Client: The target is a glycosyltransferase family 2 protein from Gammaproteobacteria.

Target sequence: MRCALVIPTRNAGAHLDRLLPALAAQRRQPDSILVVDSRSSDDTVERFRAFGARVEVIEPASFNHGGTRRWASQQVEADALVYLS

Starting minibinder: MKKKYFLVEFVAELFEMMLAIPFDDGDIEIEIHYKDDPGSDPVFRITYSPKRGKVIYSVNGGEPKELDVKTEEGRKKAKKKLDEALKEALNI

A model of the two together, with the target as the first chain:
Amino acid sequence: MRCALVIPTRNAGAHLDRLLPALAAQRRQPDSILVVDSRSSDDTVERFRAFGARVEVIEPASFNHGGTRRWASQQVEADALVYLS
Amino acid sequence: MKKKYFLVEFVAELFEMMLAIPFDDGDIEIEIHYKDDPGSDPVFRITYSPKRGKVIYSVNGGEPKELDVKTEEGRKKAKKKLDEALKEALNI
């Protein structure tokens, strides 16, 4: 069973100082990390990419909890998805 | 079987991270979905509301349950309850 961590995000720069070290310190790592970014204006995308995550940028108006979740599941080869929002 | 235990440990650590982040800028949510599950409900959902000091969780779209996490004792209880709920959700 493959596991993907999916993170919908926008302008999370202030939180990444805590979030990224915590993700790196997890005893168990997901098989992949997909970040779905609603057009951040800070360094969120750059920092997630430097961390090793795949980042897909979408228009904010396109964000829809159910629809974006379904779309994200189609972008990764995983059996289980963990969404962190 | 390995990946199910992995999900319990991974999500439990994410939950601990959620509680440790000192914000009041909204709720934080974790959901587990199986890709091939035709239902719309997550296998597990947990929402932390920092302003309310509450955690709300549900298993397989069931009745939401609320835990008070304002105190350290409440947080310890919540961690235990959530470990049990995760194992239930993943059929372990």

Consultant: All structures and binding effects discussed here are computed predictions, not experimental measurements.

Client: What does A12->I/H33->R/P38->I do to the binder? Helix residue A12 and loop residue P38 have no steady partners, while strand residue H33 touches target R69 and Y83 and pairs backbones with L81.

Consultant: This mutant is favored by the calculation and becomes the current lead. I38 reaches target R69, R70, S73 and Y83. R33 keeps the histidine's contacts despite facing a like charge, and I12 stays unengaged. The added loop packing may explain the gain, but no swap is isolated.

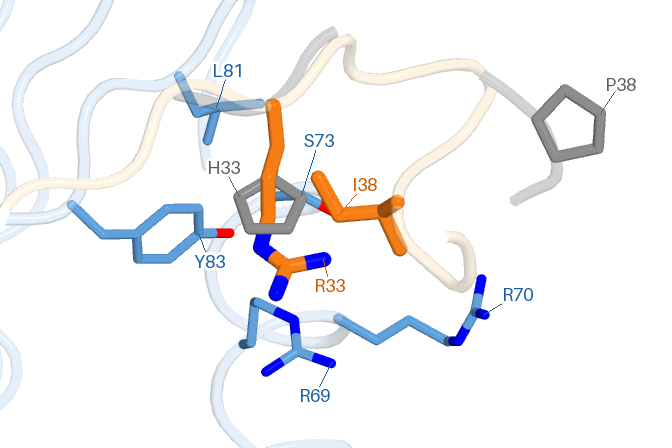
H33->R/P38->I near target R69, R70, S73 and Y83, with old side chains gray, new ones orange and target residues blue. Each close-up shows one of several predicted models, with close polar atoms joined by dashes; the text goes by what most predictions agree on, which may be fewer bonds.

Client: And G39->A, in the same loop? The glycine grazes target R70.

Consultant: It ranks about level with the current lead. Alanine also only grazes R70, so its methyl seems to add little.

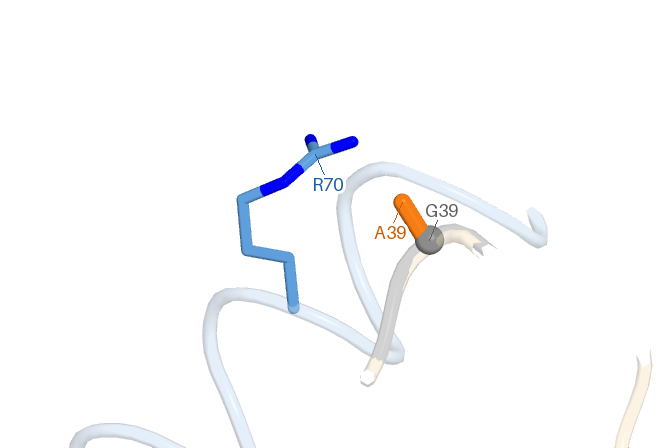
G39->A beside target R70.

Client: What about F10->L/I21->L/R33->W? Helical F10 contacts target L5, Q26, R28, P30 and V82, loop residue I21 meets R18 and L19, and R33 lies against R69 and Y83.

Consultant: The ranking is essentially unchanged. L10 retains only R28 and P30, L21 keeps both partners, and W33 keeps its contacts without the like charge. Losses and gains may cancel.

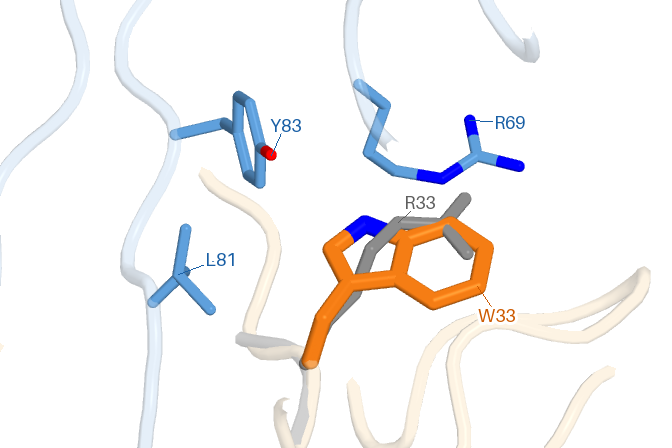
R33->W with target R69, L81 and Y83.

Client: In the helix, L14 lightly brushes target L5, L23, Q26 and V82. How does L14->G fare?

Consultant: It is predicted to weaken binding. Glycine only skims Q26, while binder V11 loses target V82, and binder M17 and I21 lose L19. Leucine probably helps seat the helix, and glycine also tends to destabilize helices.

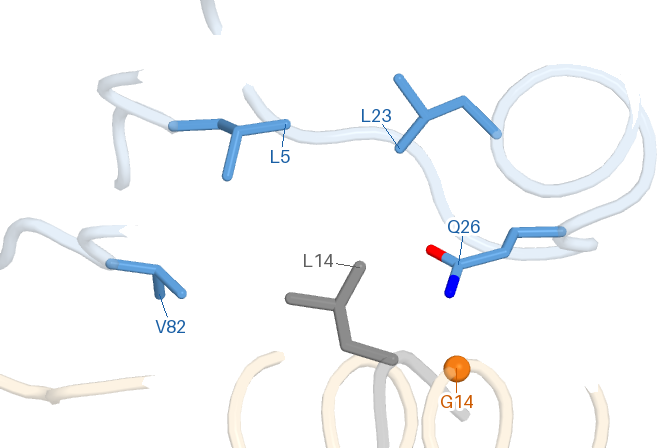
L14->G among target L5, L23, Q26 and V82.

Client: How about E9->Q/L14->W/Y34->H? Besides L14's light contacts, helical E9 forms a salt bridge with target R28, and strand residue Y34 skims M1, D79 and A80.

Consultant: That ranks far lower. Q9 trades the bridge for a hydrogen bond, and H34 only brushes D79. W14 reaches target L19, A22, L23, Q26 and L84, yet binder V11, M17 and I21 lose the same contacts as with glycine. The bulky ring may displace the helix, though the other swaps could contribute.

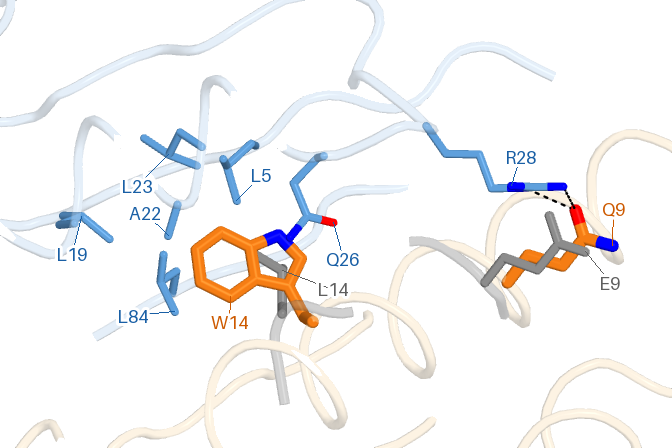
L14->W/E9->Q with target L19, L23, Q26, R28 and L84.

Client: And Y34->K alone, given the tyrosine's faint contact with target M1, D79 and A80?

Consultant: The calculation shows no real preference. Lysine merely brushes D79, suggesting that this side chain contributes little.

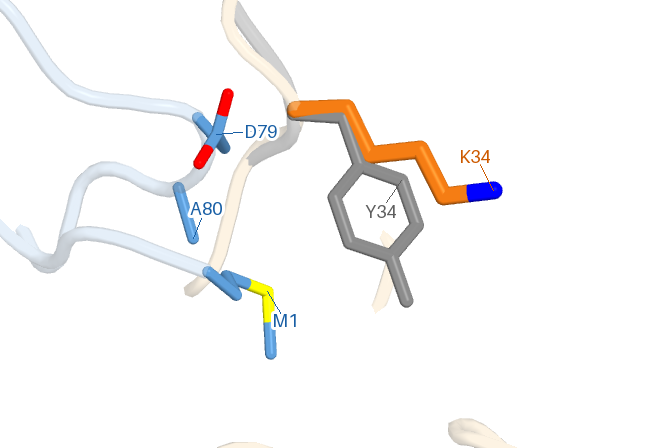
Y34->K near target M1, D79 and A80.

Client: Loop residue F23 rests against target H15. What happens with F23->Q?

Consultant: Predicted binding is about the same. Glutamine hardly reaches H15, and binder I21 loses target L19, so the ring appears dispensable.

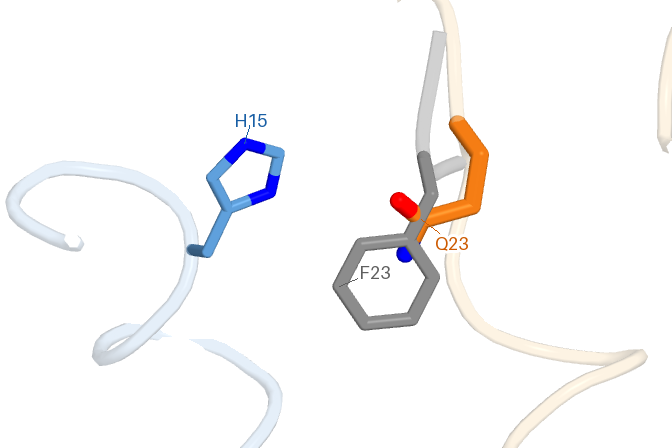
F23->Q beside target H15.

Client: What of K4->R/D25->E/E29->K? Helical K4 grazes target M1, loop residue D25 grazes H15, and strand residue E29 pairs backbones with S85.

Consultant: This mutant ranks alongside the current lead. R4 still grazes M1, E25 has no steady partner, and K29 keeps the pairing. A backbone hydrogen bond can survive a charge reversal, which probably explains the tolerance at 29.

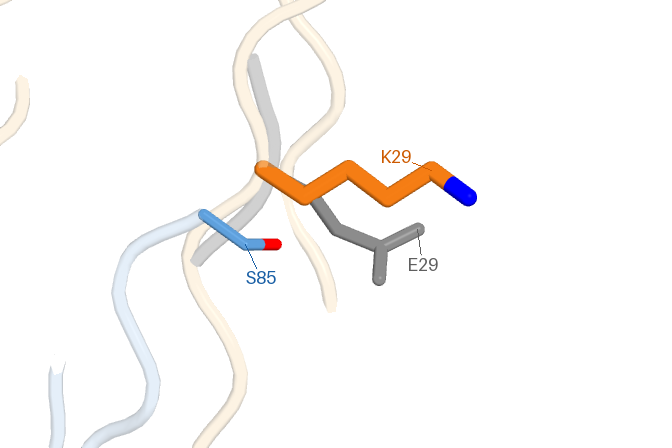
E29->K beside target S85.

Client: And K3->R? That lysine, in the loop before the helix, touches target M1.

Consultant: It is neither favored nor disfavored. Arginine makes no steady contact, so the lysine's contact seems to matter little.

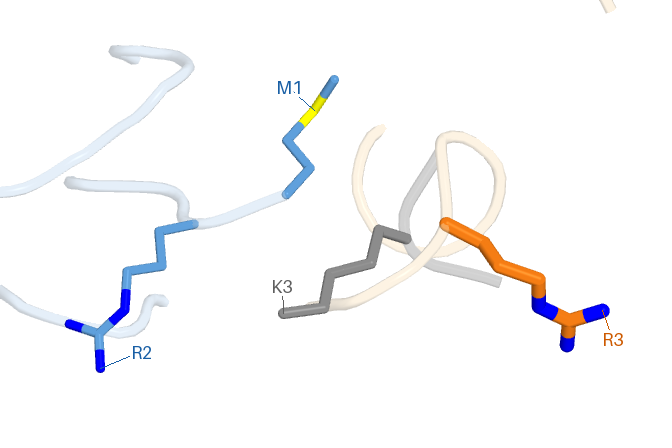
K3->R near target M1 and R2.

Client: What about L14->F/E31->M/R33->E? L14 brushes the target around L23, strand residue E31 pairs backbones with Y83, and R33 touches R69 and Y83.

Consultant: The calculation strongly disfavors it. E33 gains a salt bridge to target R69, M31 adds packing against R69 and Y83, and F14 reaches L19, L23, Q26 and L84. However, binder F10 loses R28 and V82, and V11 loses V82. Bulk at 14 is again a suspect, though not isolated.

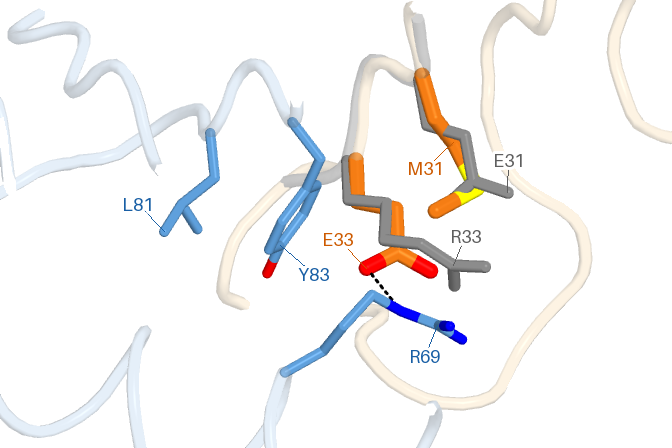
R33->E/E31->M with target R69, L81 and Y83.

Client: How does L7->E/F10->E/E13->H do? In the helix, L7 skims target M1, C3, A80 and V82, F10 sits among L5, Q26, R28, P30 and V82, and E13 hydrogen-bonds to R27's backbone.

Consultant: It is predicted to weaken binding greatly. E7 has no steady partner, E10 keeps only R28, and H13 touches R27 with a backbone bond to Q26. Putting two carboxylates against a largely nonpolar patch is the likely cost.

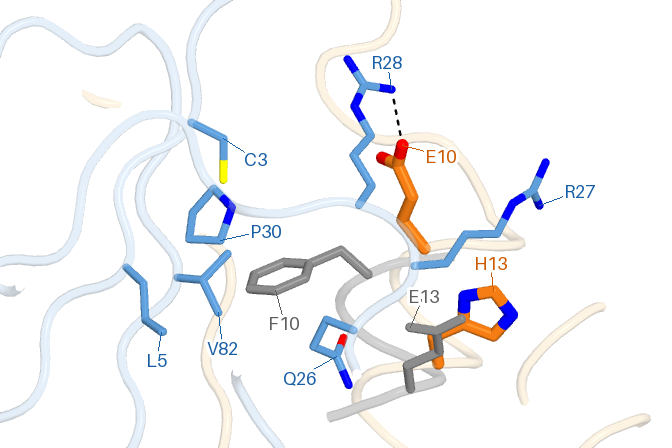
F10->E/E13->H with target Q26, R27, R28, P30 and V82.

Client: And L7->F/E13->I/I38->F? L7 and E13 start with those same contacts, and I38 lies against target R69, R70, S73 and Y83.

Consultant: This one ranks lower. F7 engages leucine's partners more fully, F38 keeps isoleucine's, and I13 contacts target Q26, R27 and R28 without the hydrogen bond. Binder V11 also loses V82. Crowding or the missing bond could be responsible.

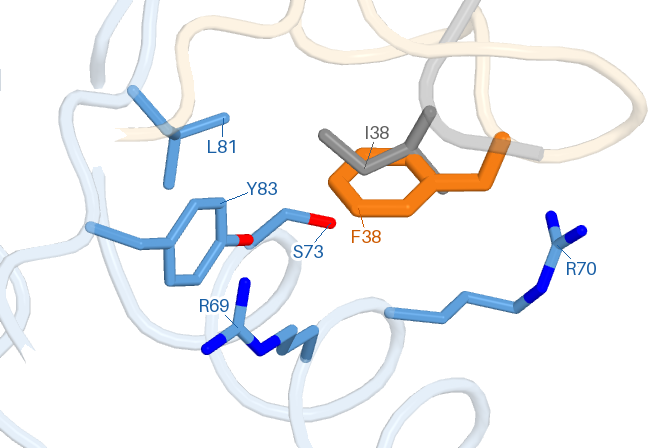
I38->F with target R69, R70, S73 and Y83.

Client: What about L7->N alone, replacing those light contacts with target M1, C3, A80 and V82?

Consultant: The calculation disfavors it. Asparagine only grazes target Q29, binder F6 and E9 lose their packing and salt bridge with R28, and V11 loses V82. A nonpolar leucine probably helps hold the helix in position.

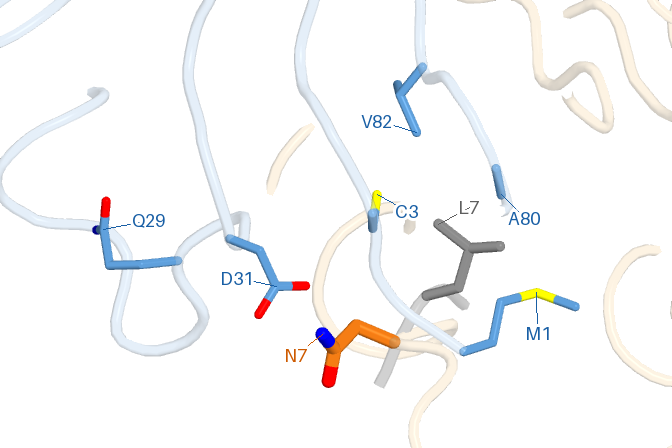
L7->N near target M1, C3, Q29, A80 and V82.

Client: What happens with F6->L/I21->K/I32->P? Helical F6 contacts target R28 and Q29, I21 meets R18 and L19, and strand residue I32 brushes L81 and V82.

Consultant: The mutant ranks much lower. L6 scarcely reaches R28, K21 loses both partners, and P32 keeps its faint contacts. Proline lacks a backbone NH and may distort the strand, but the lost packing could matter as much.

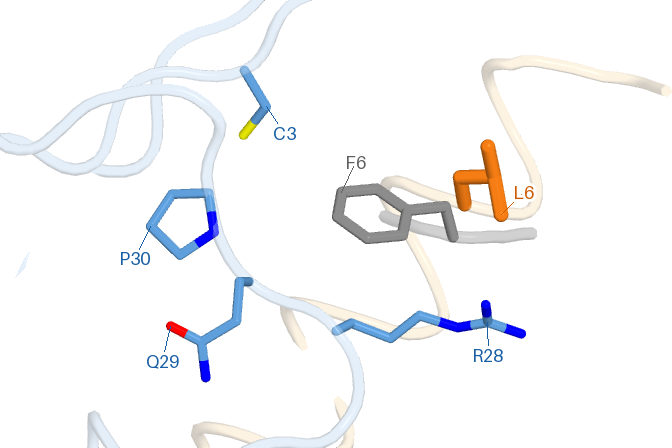
F6->L near target C3, R28, Q29 and P30.

Client: And M17->F/I28->V/E31->L? Helical M17 touches target L19 and A22. On the strand, I28 skims L84 and S85, and E31 pairs with Y83.

Consultant: Binding is predicted to weaken. F17 adds target R18, L31 adds packing against R69 and Y83, and V28 changes little. Binder I21 loses L19 and R33 loses R69, but the contacts give no clear explanation.

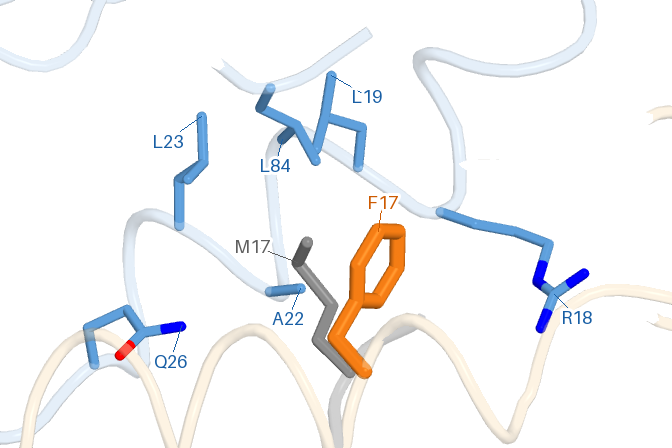
M17->F with target R18, L19 and A22.

Client: How does K3->E fare, where the lysine touches target M1?

Consultant: Its rank is about unchanged. Glutamate keeps the contact and adds a hydrogen bond to M1's backbone. Either charge appears acceptable here.

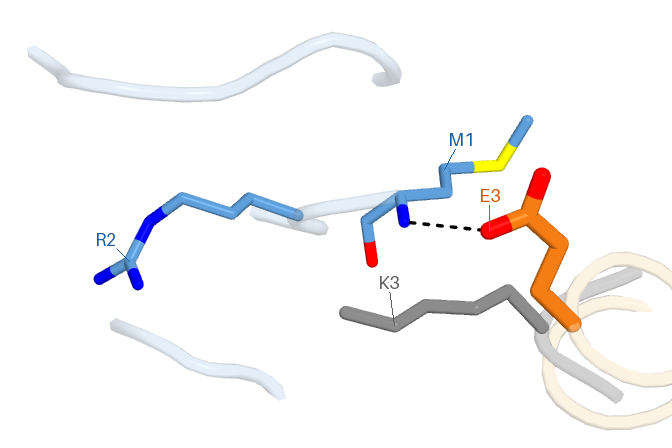
K3->E near target M1 and R2.

Client: What about E9->N/L14->F/R33->K? E9 bridges to target R28, L14 brushes L23 and its neighbors, and R33 touches R69 and Y83.

Consultant: It is heavily disfavored by the calculation. N9 loses the salt bridge, and K33 loses R69. F14 reaches target L19, L23, Q26 and L84, while binder F10, V11 and M17 each lose a partner. Every mutant with an aromatic at 14 ranks far lower, suggesting crowding, although each carries other swaps.

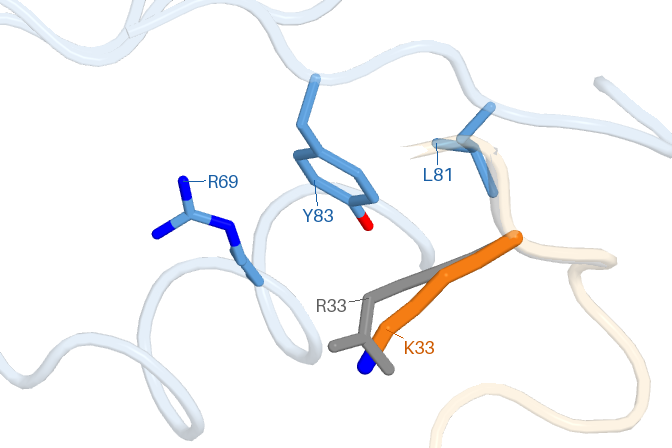
R33->K with target R69, L81 and Y83.

Client: And E29->M, where the glutamate's backbone pairs with target S85?

Consultant: It ranks on a par with the current lead. The pairing persists, as with lysine, so the backbone seems to be what counts.

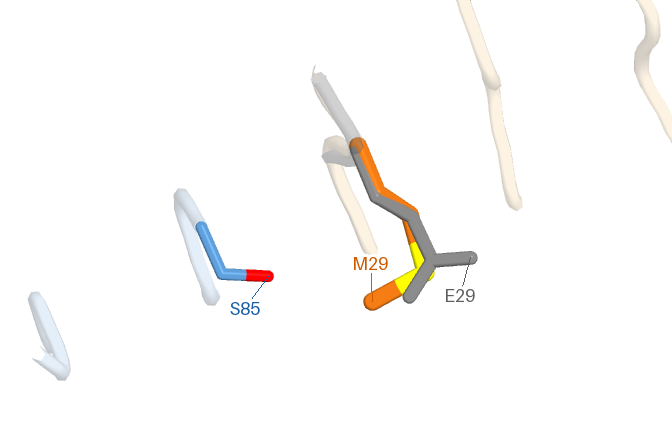
E29->M beside target S85.

Client: What does F6->W do? The phenylalanine lies against target R28 and Q29.

Consultant: It is predicted to strengthen binding and becomes the current lead. Tryptophan keeps both partners and adds target C3. Binder M1 and K2 also engage target M1, and K2 reaches P30, although K3 loses target M1 and F10 loses L5. The broader ring probably covers this patch better and may help settle the binder's N-terminus.

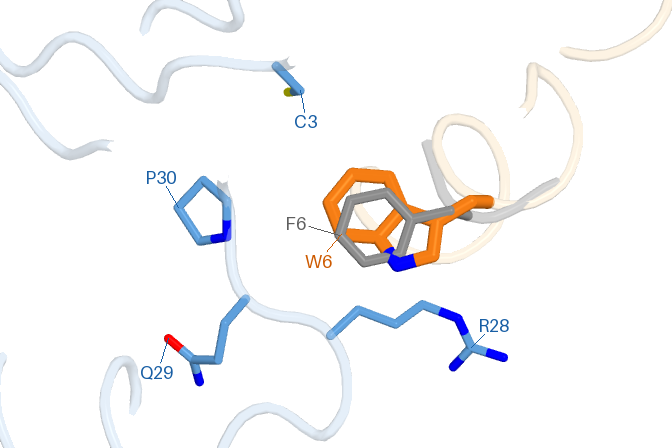
F6->W with target C3, R28, Q29 and P30.

Client: Which design is best overall, and what does this target want?

Consultant: The best carries F6->W/A12->I/H33->R/P38->I. It ranks far above the start, with a confidently predicted interface.

Final sequence: MKKKYWLVEFVIELFEMMLAIPFDDGDIEIEIRYKDDIGSDPVFRITYSPKRGKVIYSVNGGEPKELDVKTEEGRKKAKKKLDEALKEALNI

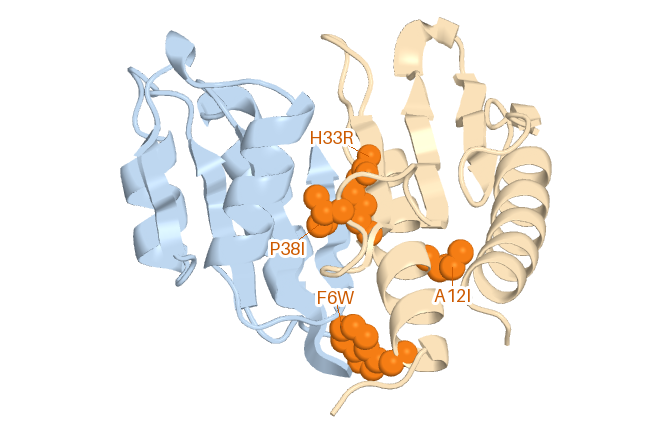
The final complex, with the target pale blue, the binder pale orange and changed side chains as orange spheres.

Consultant: The predictions favor a helix and a strand working together. On the helix, they favor a large aromatic at 6 against target C3, R28 and Q29, leucines at 7 and 14, and nonpolar residues at 10, 11 and 17 facing target P30, V82 and L19. Binder E9 and E13 complement target R27 and R28, and position 21 appears to suit isoleucine or leucine.

The binder's strand pairs backbones with target S85, Y83, L81 and D79 through positions 29, 31, 33 and 35, while I38 adds packing around target R70, S73 and Y83. Positions 3, 23, 29, 34 and 39 tolerate the swaps tried.

The predictions argue against a polar residue at 7 or glycine at 14. Less certainly, since these come in combinations, they disfavor aromatics at 14, charge at 10 or 21, and proline in the strand. Extra contacts seem to help only when the rest of the interface stays seated.